Side-chain substitutions in a nanobody designed against PurS

The site on PurS, a subunit of phosphoribosylformylglycinamidine synthase from Propionibacteriaceae, posed a mixed chemical problem. A binder had to cover nonpolar side chains and pair with the backbone of a β-strand while accommodating the charges on a nearby helix and loop. All structures and binding effects described here were computational predictions, not experimental measurements.

Target sequence: MGFFSRSKSNKSADNNKSSQQEQVAPGQVSETDRAKRVVVNVMPKPEILDPQGKAVSASLRRLGYEGLSVRQGKRFEIEVEGEITDERLEQIRHAAETLLANTVIEKFDVTVEMA

Starting nanobody: EVQLVESGGGLVQPGGSLRLSCAASGRTSGINQMAWFRQAPGQEREFVAGINLRKPIYLYADSVRGRFTNSRDNSKNTLYLQMNSLRAEDTAVYYCAASRSTRLLISPDEDAYDYWGQGTLVTVSS

A model of the two together, with the target as the first chain:
């Protein structure tokens, strides 16, 4: 019943010196060192007709799935080599605005995932 | 001077939902980042979720990713944290924090935040 009593800390203490020495590189660990990717989610704006979502909804009804409404979007998982900096984030946001989404009919958000 | 006041904490069953609010007042011009932190009994305070207010960019701790969502209401100068699929390990005091940093990348480090609320207790218990 005490699964949170697992001794992960003991392993860290024994093997921690090599990892800490890399991380102790004068406290230069920043939030960007822990991030591994950036996610851009793109959805049709609420007021915009979503033909693909409507087609999926109709197919689901034909297959017997009742009471479902579907809106379809795109998810982009962007692996970033090296540090995720402000400059890199702005580049990704610009790409989302100009390439990944059609901002006339779609909205997007940008999320950084911590490792 | 910036004042942050959290509300919306309470008792909820596992799998339930709760929405926290953080009302900001005072000299809020130039606040660019806001975040939620939490502290469970006997634990260090940890980052939960953050947002860049000028260019909405989000950061979530891995433990809450997909379950918690930041949002804001500019008309009320209020940050929300929608918490879904709550678990016992989400039990903590939740703090709202704010920063004038001009960085786009939200800091998960509490030292980056200048203004703090008093916290609101969330208890997830069956």
């Amino acid at each position: 019943m005490g699964f949170f009593s697992r001794s992960k800390s003991n392993k860290s203490a024994d093997n921690n010196k090599s990892s800490q020495q890399e991380q102790v590189a004068p406290g230069q660990v920043s939030e960007t060192d822990r991030a591994k990717r950036v996610v851009v989610n793109v959805m049709p704006k609420p007021e915009i007709l979503d033909p693909q979502g409507k087609a999926v909804s109709a197919s689901l009804r034909r297959l017997g799935y009742e009471g479902l409404s579907v809106r379809q979007g795109k998810r982009f998982e962007i692996e970033v080599e090296g540090e995720i900096t402000d400059e890199r984030l702005e580049q990704i946001r610009h790409a989302a605005e100009t390439l990944l989404a059609n901002t006339v009919i779609e909205k997007f958000d940008v999320t950084v995932e911590m490792a | 001077e910036v004042q942050l006041v959290e509300s919306g904490g309470g008792l909820v069953q596992p799998g339930g939902s709760l929405r926290l609010s953080c009302a900001a007042s005072g000299r809020t011009s130039g606040i660019n980042q806001m975040a939620w932190f939490r502290q469970a009994p006997g634990q260090e305070r940890e980052f939960v979720a953050g947002i860049n207010l000028r260019k909405p960019i989000y950061l979530y701790a891995d433990s809450v990713r997909g379950r918690f969502t930041n949002s804001r209401d500019n008309s009320k100068n209020t940050l929300y944290l929608q918490m879904n699929s709550l678990r016992a390990e989400d039990t903590a005091v939740y703090y709202c924090a704010a920063s004038r940093s001009t960085r786009l990348l939200i800091s998960p480090d509490e030292d980056a935040y200048d203004y703090w609320g008093q916290g609101t207790l969330v208890t997830v218990s069956s």

Numbering ran sequentially along each chain, without an antibody numbering scheme, and residues belong to the binder unless assigned to the target. Initially, CDR2 lay along the target strand at Val110 to Met114, while CDR3 met the target's helical Asp86 and loop residue Glu31. Each mutant was made from, and compared with, the best design so far, termed the incumbent.

(1) The mutant combining Ile57 to Lys, Tyr58 to Ser, Ser107 to Ile and Asp109 to Glu was predicted to bind far worse. Tyr58 had rested on target Asp109 and Thr111 while its backbone hydrogen-bonded to target Val110 and Val112. Serine may have offered too little surface there, but no reliable pose emerged and the substitutions could not be judged separately.

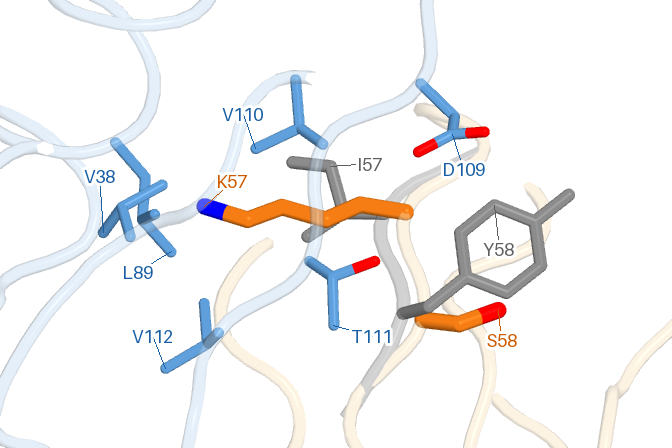
Tyr58 to Ser and Ile57 to Lys, overlaid on the earlier pose near target Val110, Thr111 and Val112, with old side chains gray, new ones orange and target residues blue. The close-ups each come from a single predicted structure, whose polar contacts are dashed; the description keeps to bonds found in a majority of the models.

(2) Pro56 to Ile left predicted binding about the same. Proline had only grazed target Val110, and isoleucine grazed both that residue and target Arg93. Neighboring Lys55 gained a backbone hydrogen bond to target Arg93, without net benefit, and the starting design remained the incumbent.

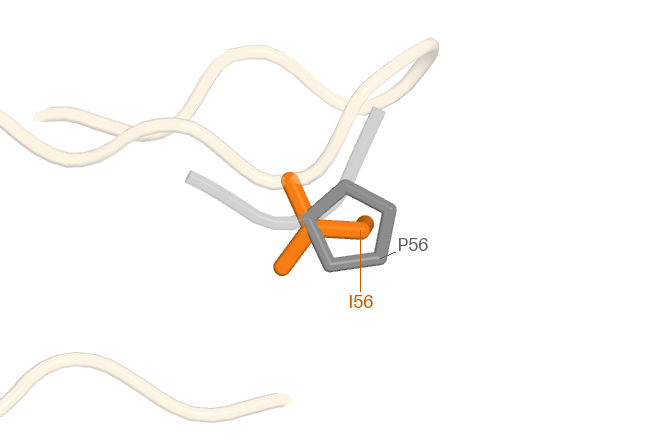
Pro56 to Ile, with no target residue near enough to be drawn.

(3) Together, Leu53 to Glu, Lys55 to Arg, Arg103 to Glu and Glu110 to Pro were predicted to weaken binding. Lys55 had formed a salt bridge with target Glu90, and Arg103 another with target Glu31; the other two positions had no steady contact. Reversing the charge at 103 plausibly replaced attraction with repulsion, although the mutant could not be placed with confidence.

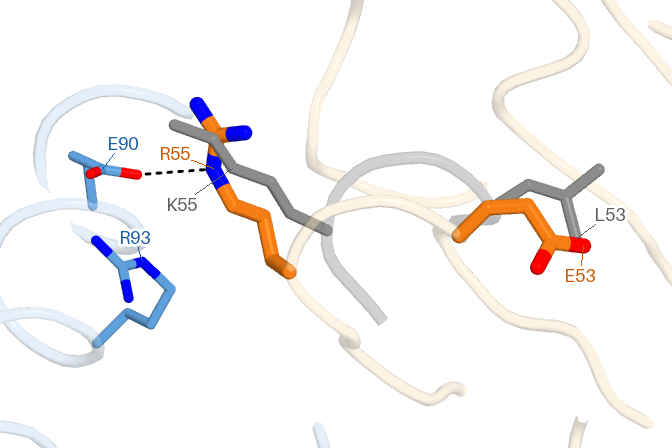
Lys55 to Arg and Leu53 to Glu, with target Glu90 and Arg93.

(4) Much weaker binding was predicted for Tyr58 to Arg, Leu59 to Phe, Leu105 to Thr and Ser107 to Arg. Leu59 had covered target Val112 and Met114, and Leu105 had lain against target Leu89 and Val112. A shorter, more polar threonine may have covered this nonpolar patch poorly, but no dependable pose was available to confirm it.

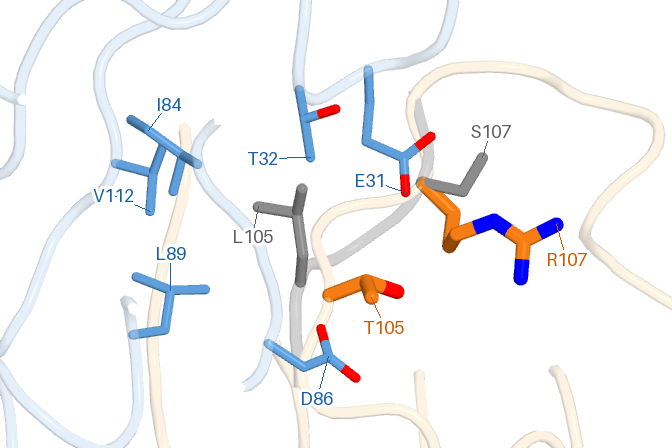
Leu105 to Thr and Ser107 to Arg, overlaid on the earlier pose near target Glu31, Asp86, Leu89 and Val112.

(5) A mutant carrying Tyr58 to Glu, Leu59 to Phe, Arg103 to Leu and Leu104 to Phe was predicted to bind far worse. Leucine could not preserve the salt bridge to target Glu31, and glutamate brought negative charge to a position beside target Asp109. Either might have contributed; the binding arrangement remained unresolved.

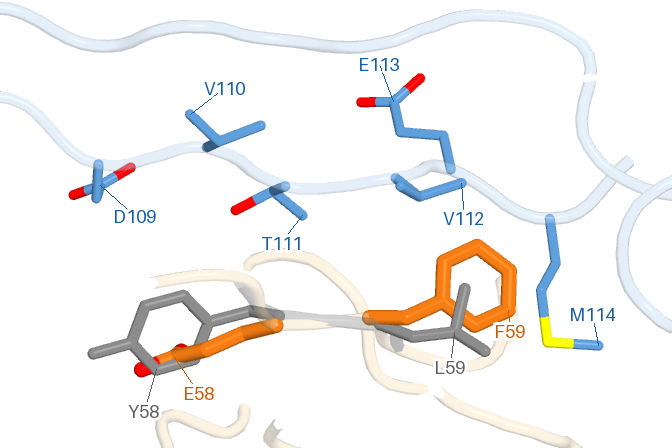
Tyr58 to Glu and Leu59 to Phe, overlaid on the earlier pose along target Asp109 to Met114.

(6) Leu104 to Phe alone made little difference to predicted binding. Leucine had lain against target Asp86 and Glu90, with a backbone hydrogen bond to the former. In a shifted pose, phenylalanine merely brushed target Asp86 and the target's N-terminal residues, and Leu105 lost its own bond to target Asp86. New packing of Pro56 on target Phe108 and Asp109 may have compensated. The incumbent was retained.

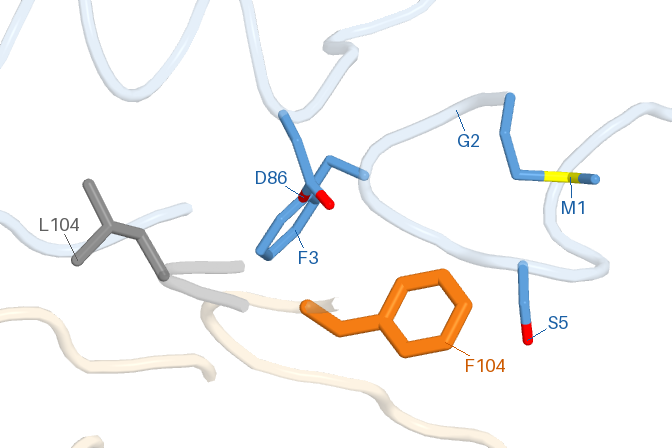
Leu104 to Phe near target Gly2, Phe3, Ser5 and Asp86, with the old binder overlaid on the new pose.

(7) Ile57 to Leu, Tyr58 to Trp, Ser107 to Pro and Asp109 to Glu were jointly predicted to weaken binding greatly. Tryptophan added bulk where Tyr58 had paired with the target strand, and proline constrained CDR3 at a position that had skimmed target Glu31. Without a trustworthy pose, both remained only possible causes.

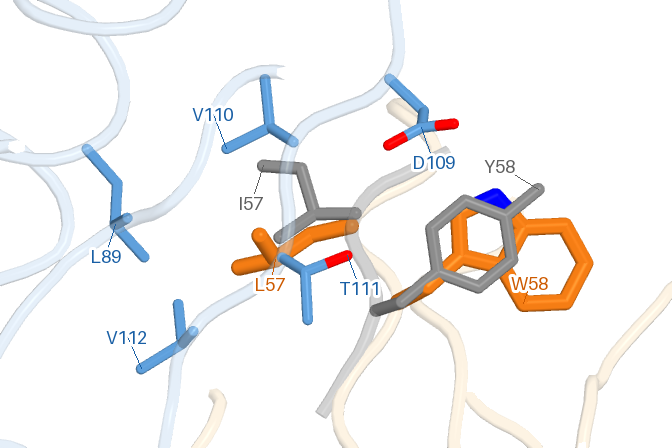
Tyr58 to Trp and Ile57 to Leu, overlaid on the earlier pose near target Leu89 and Asp109 to Val112.

(8) With the single substitution Leu59 to Tyr, the nanobody was predicted to bind far better. Tyrosine covered the same target residues, Val112 and Met114, but the pose shifted. Tyr60 gained backbone-to-backbone hydrogen bonds with both, and Asp62 gained one with target Met114. Tyr58 lost its packing on target Thr111, and Leu105 its packing on target Val112. The larger side chain apparently favored a seating with longer strand pairing, which outweighed those losses. This mutant became the incumbent.

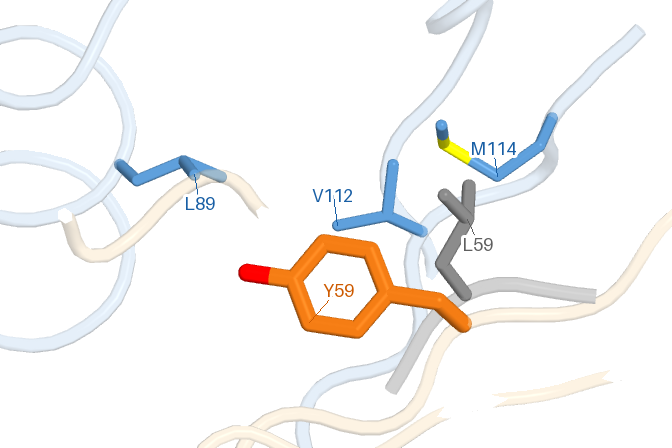
Leu59 to Tyr near target Leu89, Val112 and Met114, with the old binder overlaid on the new pose.

(9) For Leu104 to Ile, predicted binding was essentially unchanged. Although the pose moved, isoleucine kept the backbone hydrogen bond to target Asp86 and the packing on target Leu89 and Glu90, and added packing on target Asp86. Either isomer seemed to suit this helical surface, and the substitution was not kept.

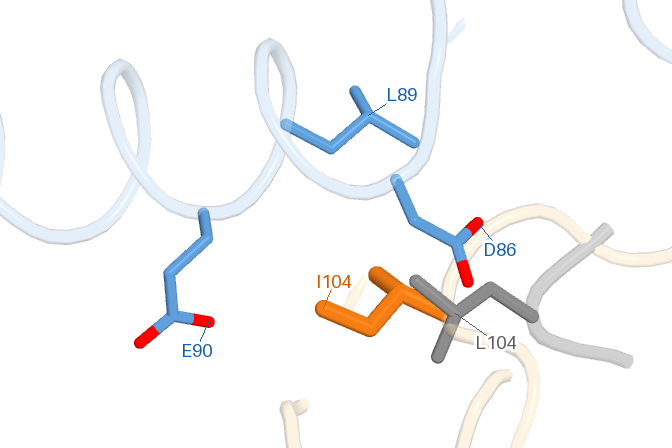
Leu104 to Ile beside target Asp86, Leu89 and Glu90.

(10) The combination of Pro56 to Asp, Tyr58 to Phe, Leu104 to Ile and Ala112 to Gly was predicted to strengthen binding. Phe58 retained the backbone bonds to target Val110 and Val112, though not the packing on target Asp109, so the tyrosine hydroxyl appeared dispensable. Asp56 lay loosely beside target Arg93, a potentially favorable charge pairing, and Lys55 gained a backbone hydrogen bond to that arginine as the pose shifted. Ile104 repeated the contacts that had been neutral alone, and Gly112 made no steady contact. No single substitution could be credited, and all four passed into the new incumbent.

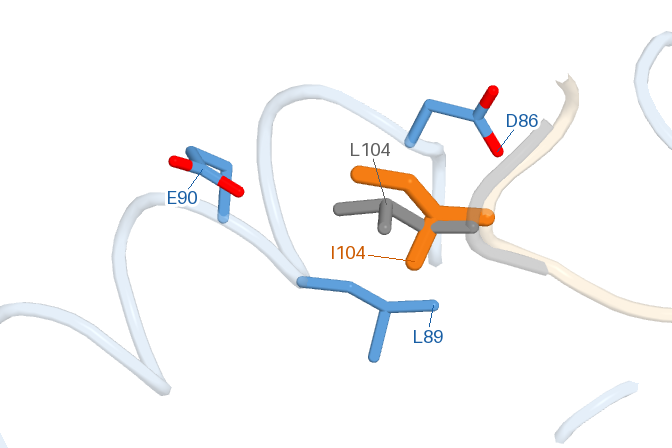
Leu104 to Ile near target Asp86, Leu89 and Glu90, with the old binder overlaid on the new pose.

(11) Gly112 to Gln was predicted neither to strengthen nor to weaken binding appreciably. Neither residue held a steady target contact. In the shifted pose, Arg65 exchanged one like-charged neighbor, target Arg75, for another, target Lys36. Glycine was retained.

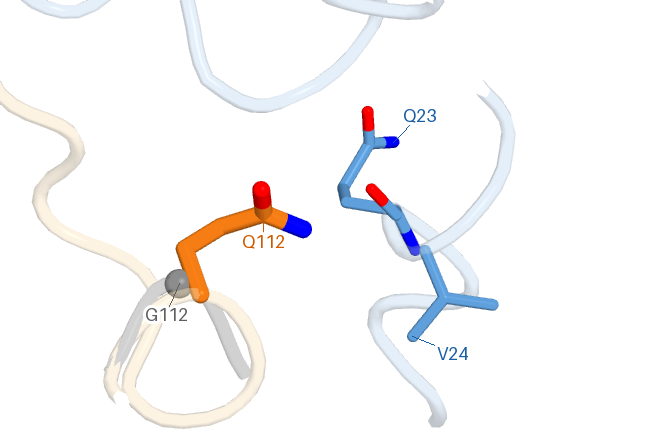
Gly112 to Gln near target Gln23 and Val24, with the old binder overlaid on the new pose.

(12) Introducing Asp56 to Thr, Phe58 to Tyr, Tyr59 to Leu and Ile104 to Leu gave a mutant predicted to bind far worse. Removing Tyr59 from target Val112 and Met114 was the likeliest cause, given mutant 8. However, the three restored residues had supported a pose in the starting design, so the earlier contacts did not fully explain why no convincing one was found here.

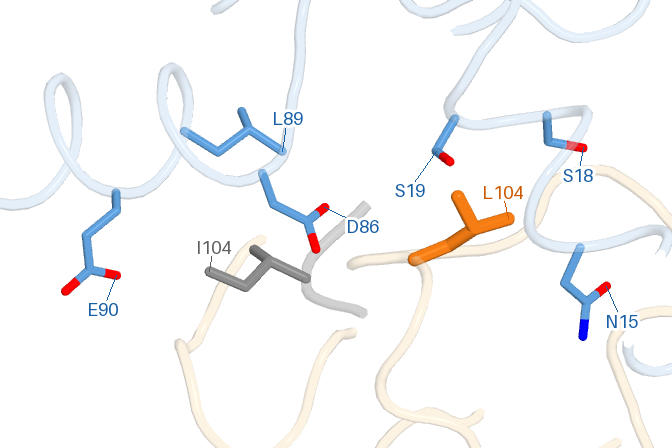
Ile104 to Leu, overlaid on the earlier pose near target Asp86, Leu89 and Glu90.

(13) The mutant with Gln33 to Arg, Arg100 to Thr, Leu105 to Tyr and Ile106 to Val was predicted to bind better. Where glutamine had made no steady contact, Arg33 formed a salt bridge with target Glu31. Tyr105 kept the backbone bond to target Asp86, traded packing on target Leu89 for target Met114, and hydrogen-bonded to the backbone of target Thr32 and Arg34, which a leucine side chain could not do. As the pose shifted, Ser107 and Pro108 settled against target Glu31 and Thr32, respectively. Thr100 made no steady contact, and Val106, like isoleucine, only brushed target Met114. Closer engagement of the target loop probably explained the gain, though no substitution was isolated. All four were carried forward.

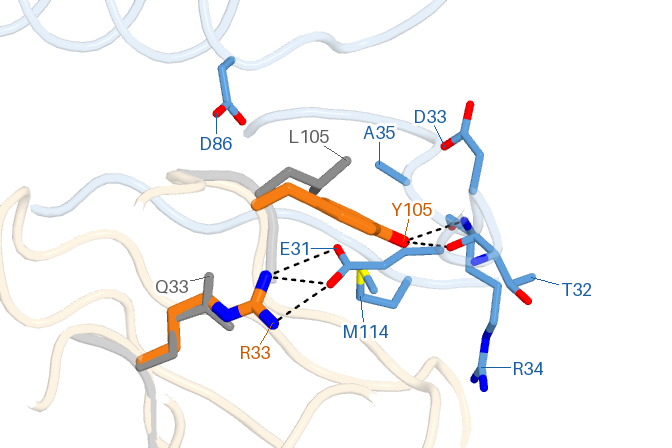
Leu105 to Tyr and Gln33 to Arg near target Glu31 to Ala35, Asp86 and Met114, with the old binder overlaid on the new pose.

(14) Asn32 to Pro, Ile57 to Tyr, Arg103 to Tyr and Asp109 to Thr were together predicted to weaken binding sharply. In the incumbent, Arg103 had bridged target Glu31 and Asp86, Asp109 had hydrogen-bonded to target Thr32, and Ile57 had rested on target Arg93 and Val110. Losing a positive charge between two carboxylates was a plausible cost, but the mutant's pose was too uncertain to establish it.

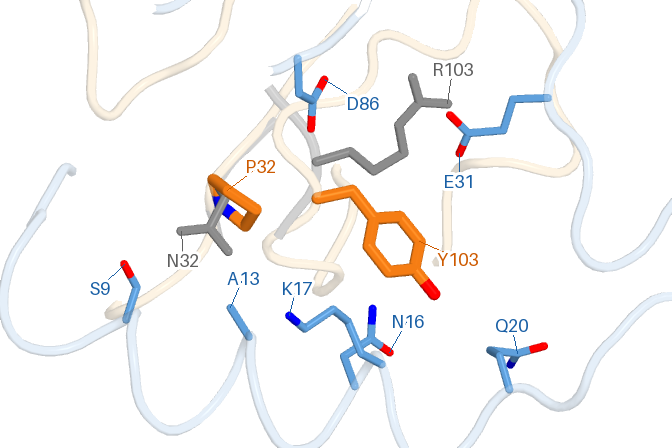
Arg103 to Tyr and Asn32 to Pro, overlaid on the earlier pose, with target residues including Glu31 and Asp86.

(15) Far weaker binding was predicted for Gly30 to Val, Asn32 to Leu, Phe58 to Asp and Ser101 to Thr, and no credible pose resulted. Only Phe58 had made steady contacts, through its backbone to target Val110 and Val112. Aspartate favors β-structure poorly and may have disturbed that pairing, although the other substitutions could have altered loop shape.

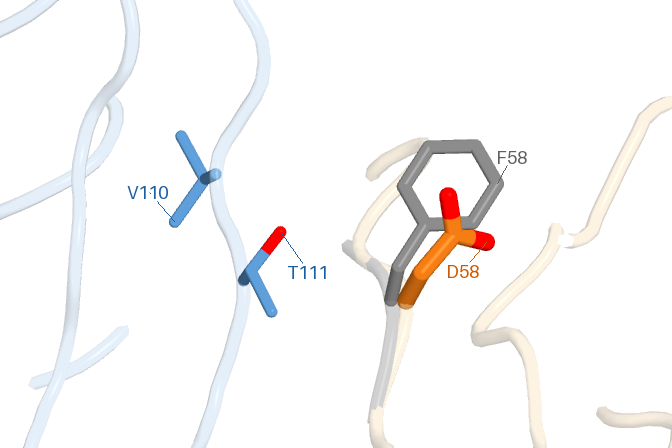
Phe58 to Asp, overlaid on the earlier pose near target Val110 and Thr111.

Mutant 13 was the best design overall and was predicted to bind far better than the start. It carried Arg33, Asp56, Phe58, Tyr59, Thr100, Ile104, Tyr105, Val106 and Gly112.

Final nanobody: EVQLVESGGGLVQPGGSLRLSCAASGRTSGINRMAWFRQAPGQEREFVAGINLRKDIFYYADSVRGRFTNSRDNSKNTLYLQMNSLRAEDTAVYYCAASTSTRIYVSPDEDGYDYWGQGTLVTVSS

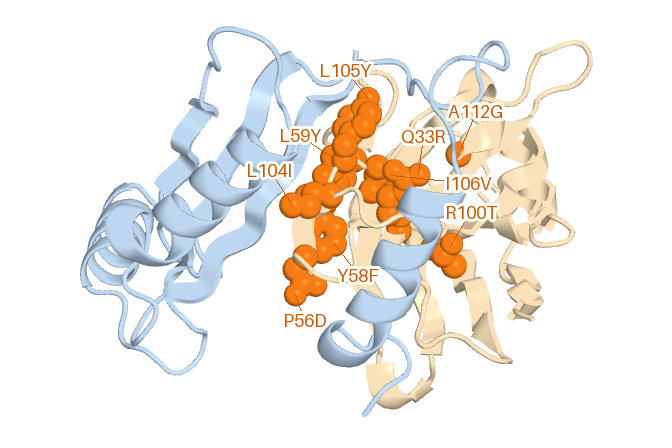
The final complex, with the target pale blue, the binder pale orange and side chains that differ from the start as orange spheres.

Its confidently modelled interface also included salt bridges from Asp56, Asp62 and Arg65 to target Arg6, Lys36 and Glu113, respectively. CDR1, Leu53 and nearby framework residues enclosed target Phe3 and Phe4.

The predictions favored, above all, extended backbone pairing between binder positions 58 to 62 and target Val110 to Met114, with Tyr59 covering target Val112 and Met114. Position 58 accommodated Phe or Tyr, and position 104 suited Leu or Ile against the target helix. The best design placed positive side chains at 33, 55 and 103 opposite target Glu31, Glu90 and Asp86, with Tyr105 and Asp109 hydrogen-bonding to the target loop around Thr32. The predictions argued against small, charged or oversized residues at 58 and against removing the charge at 103, although those changes were only tested alongside others.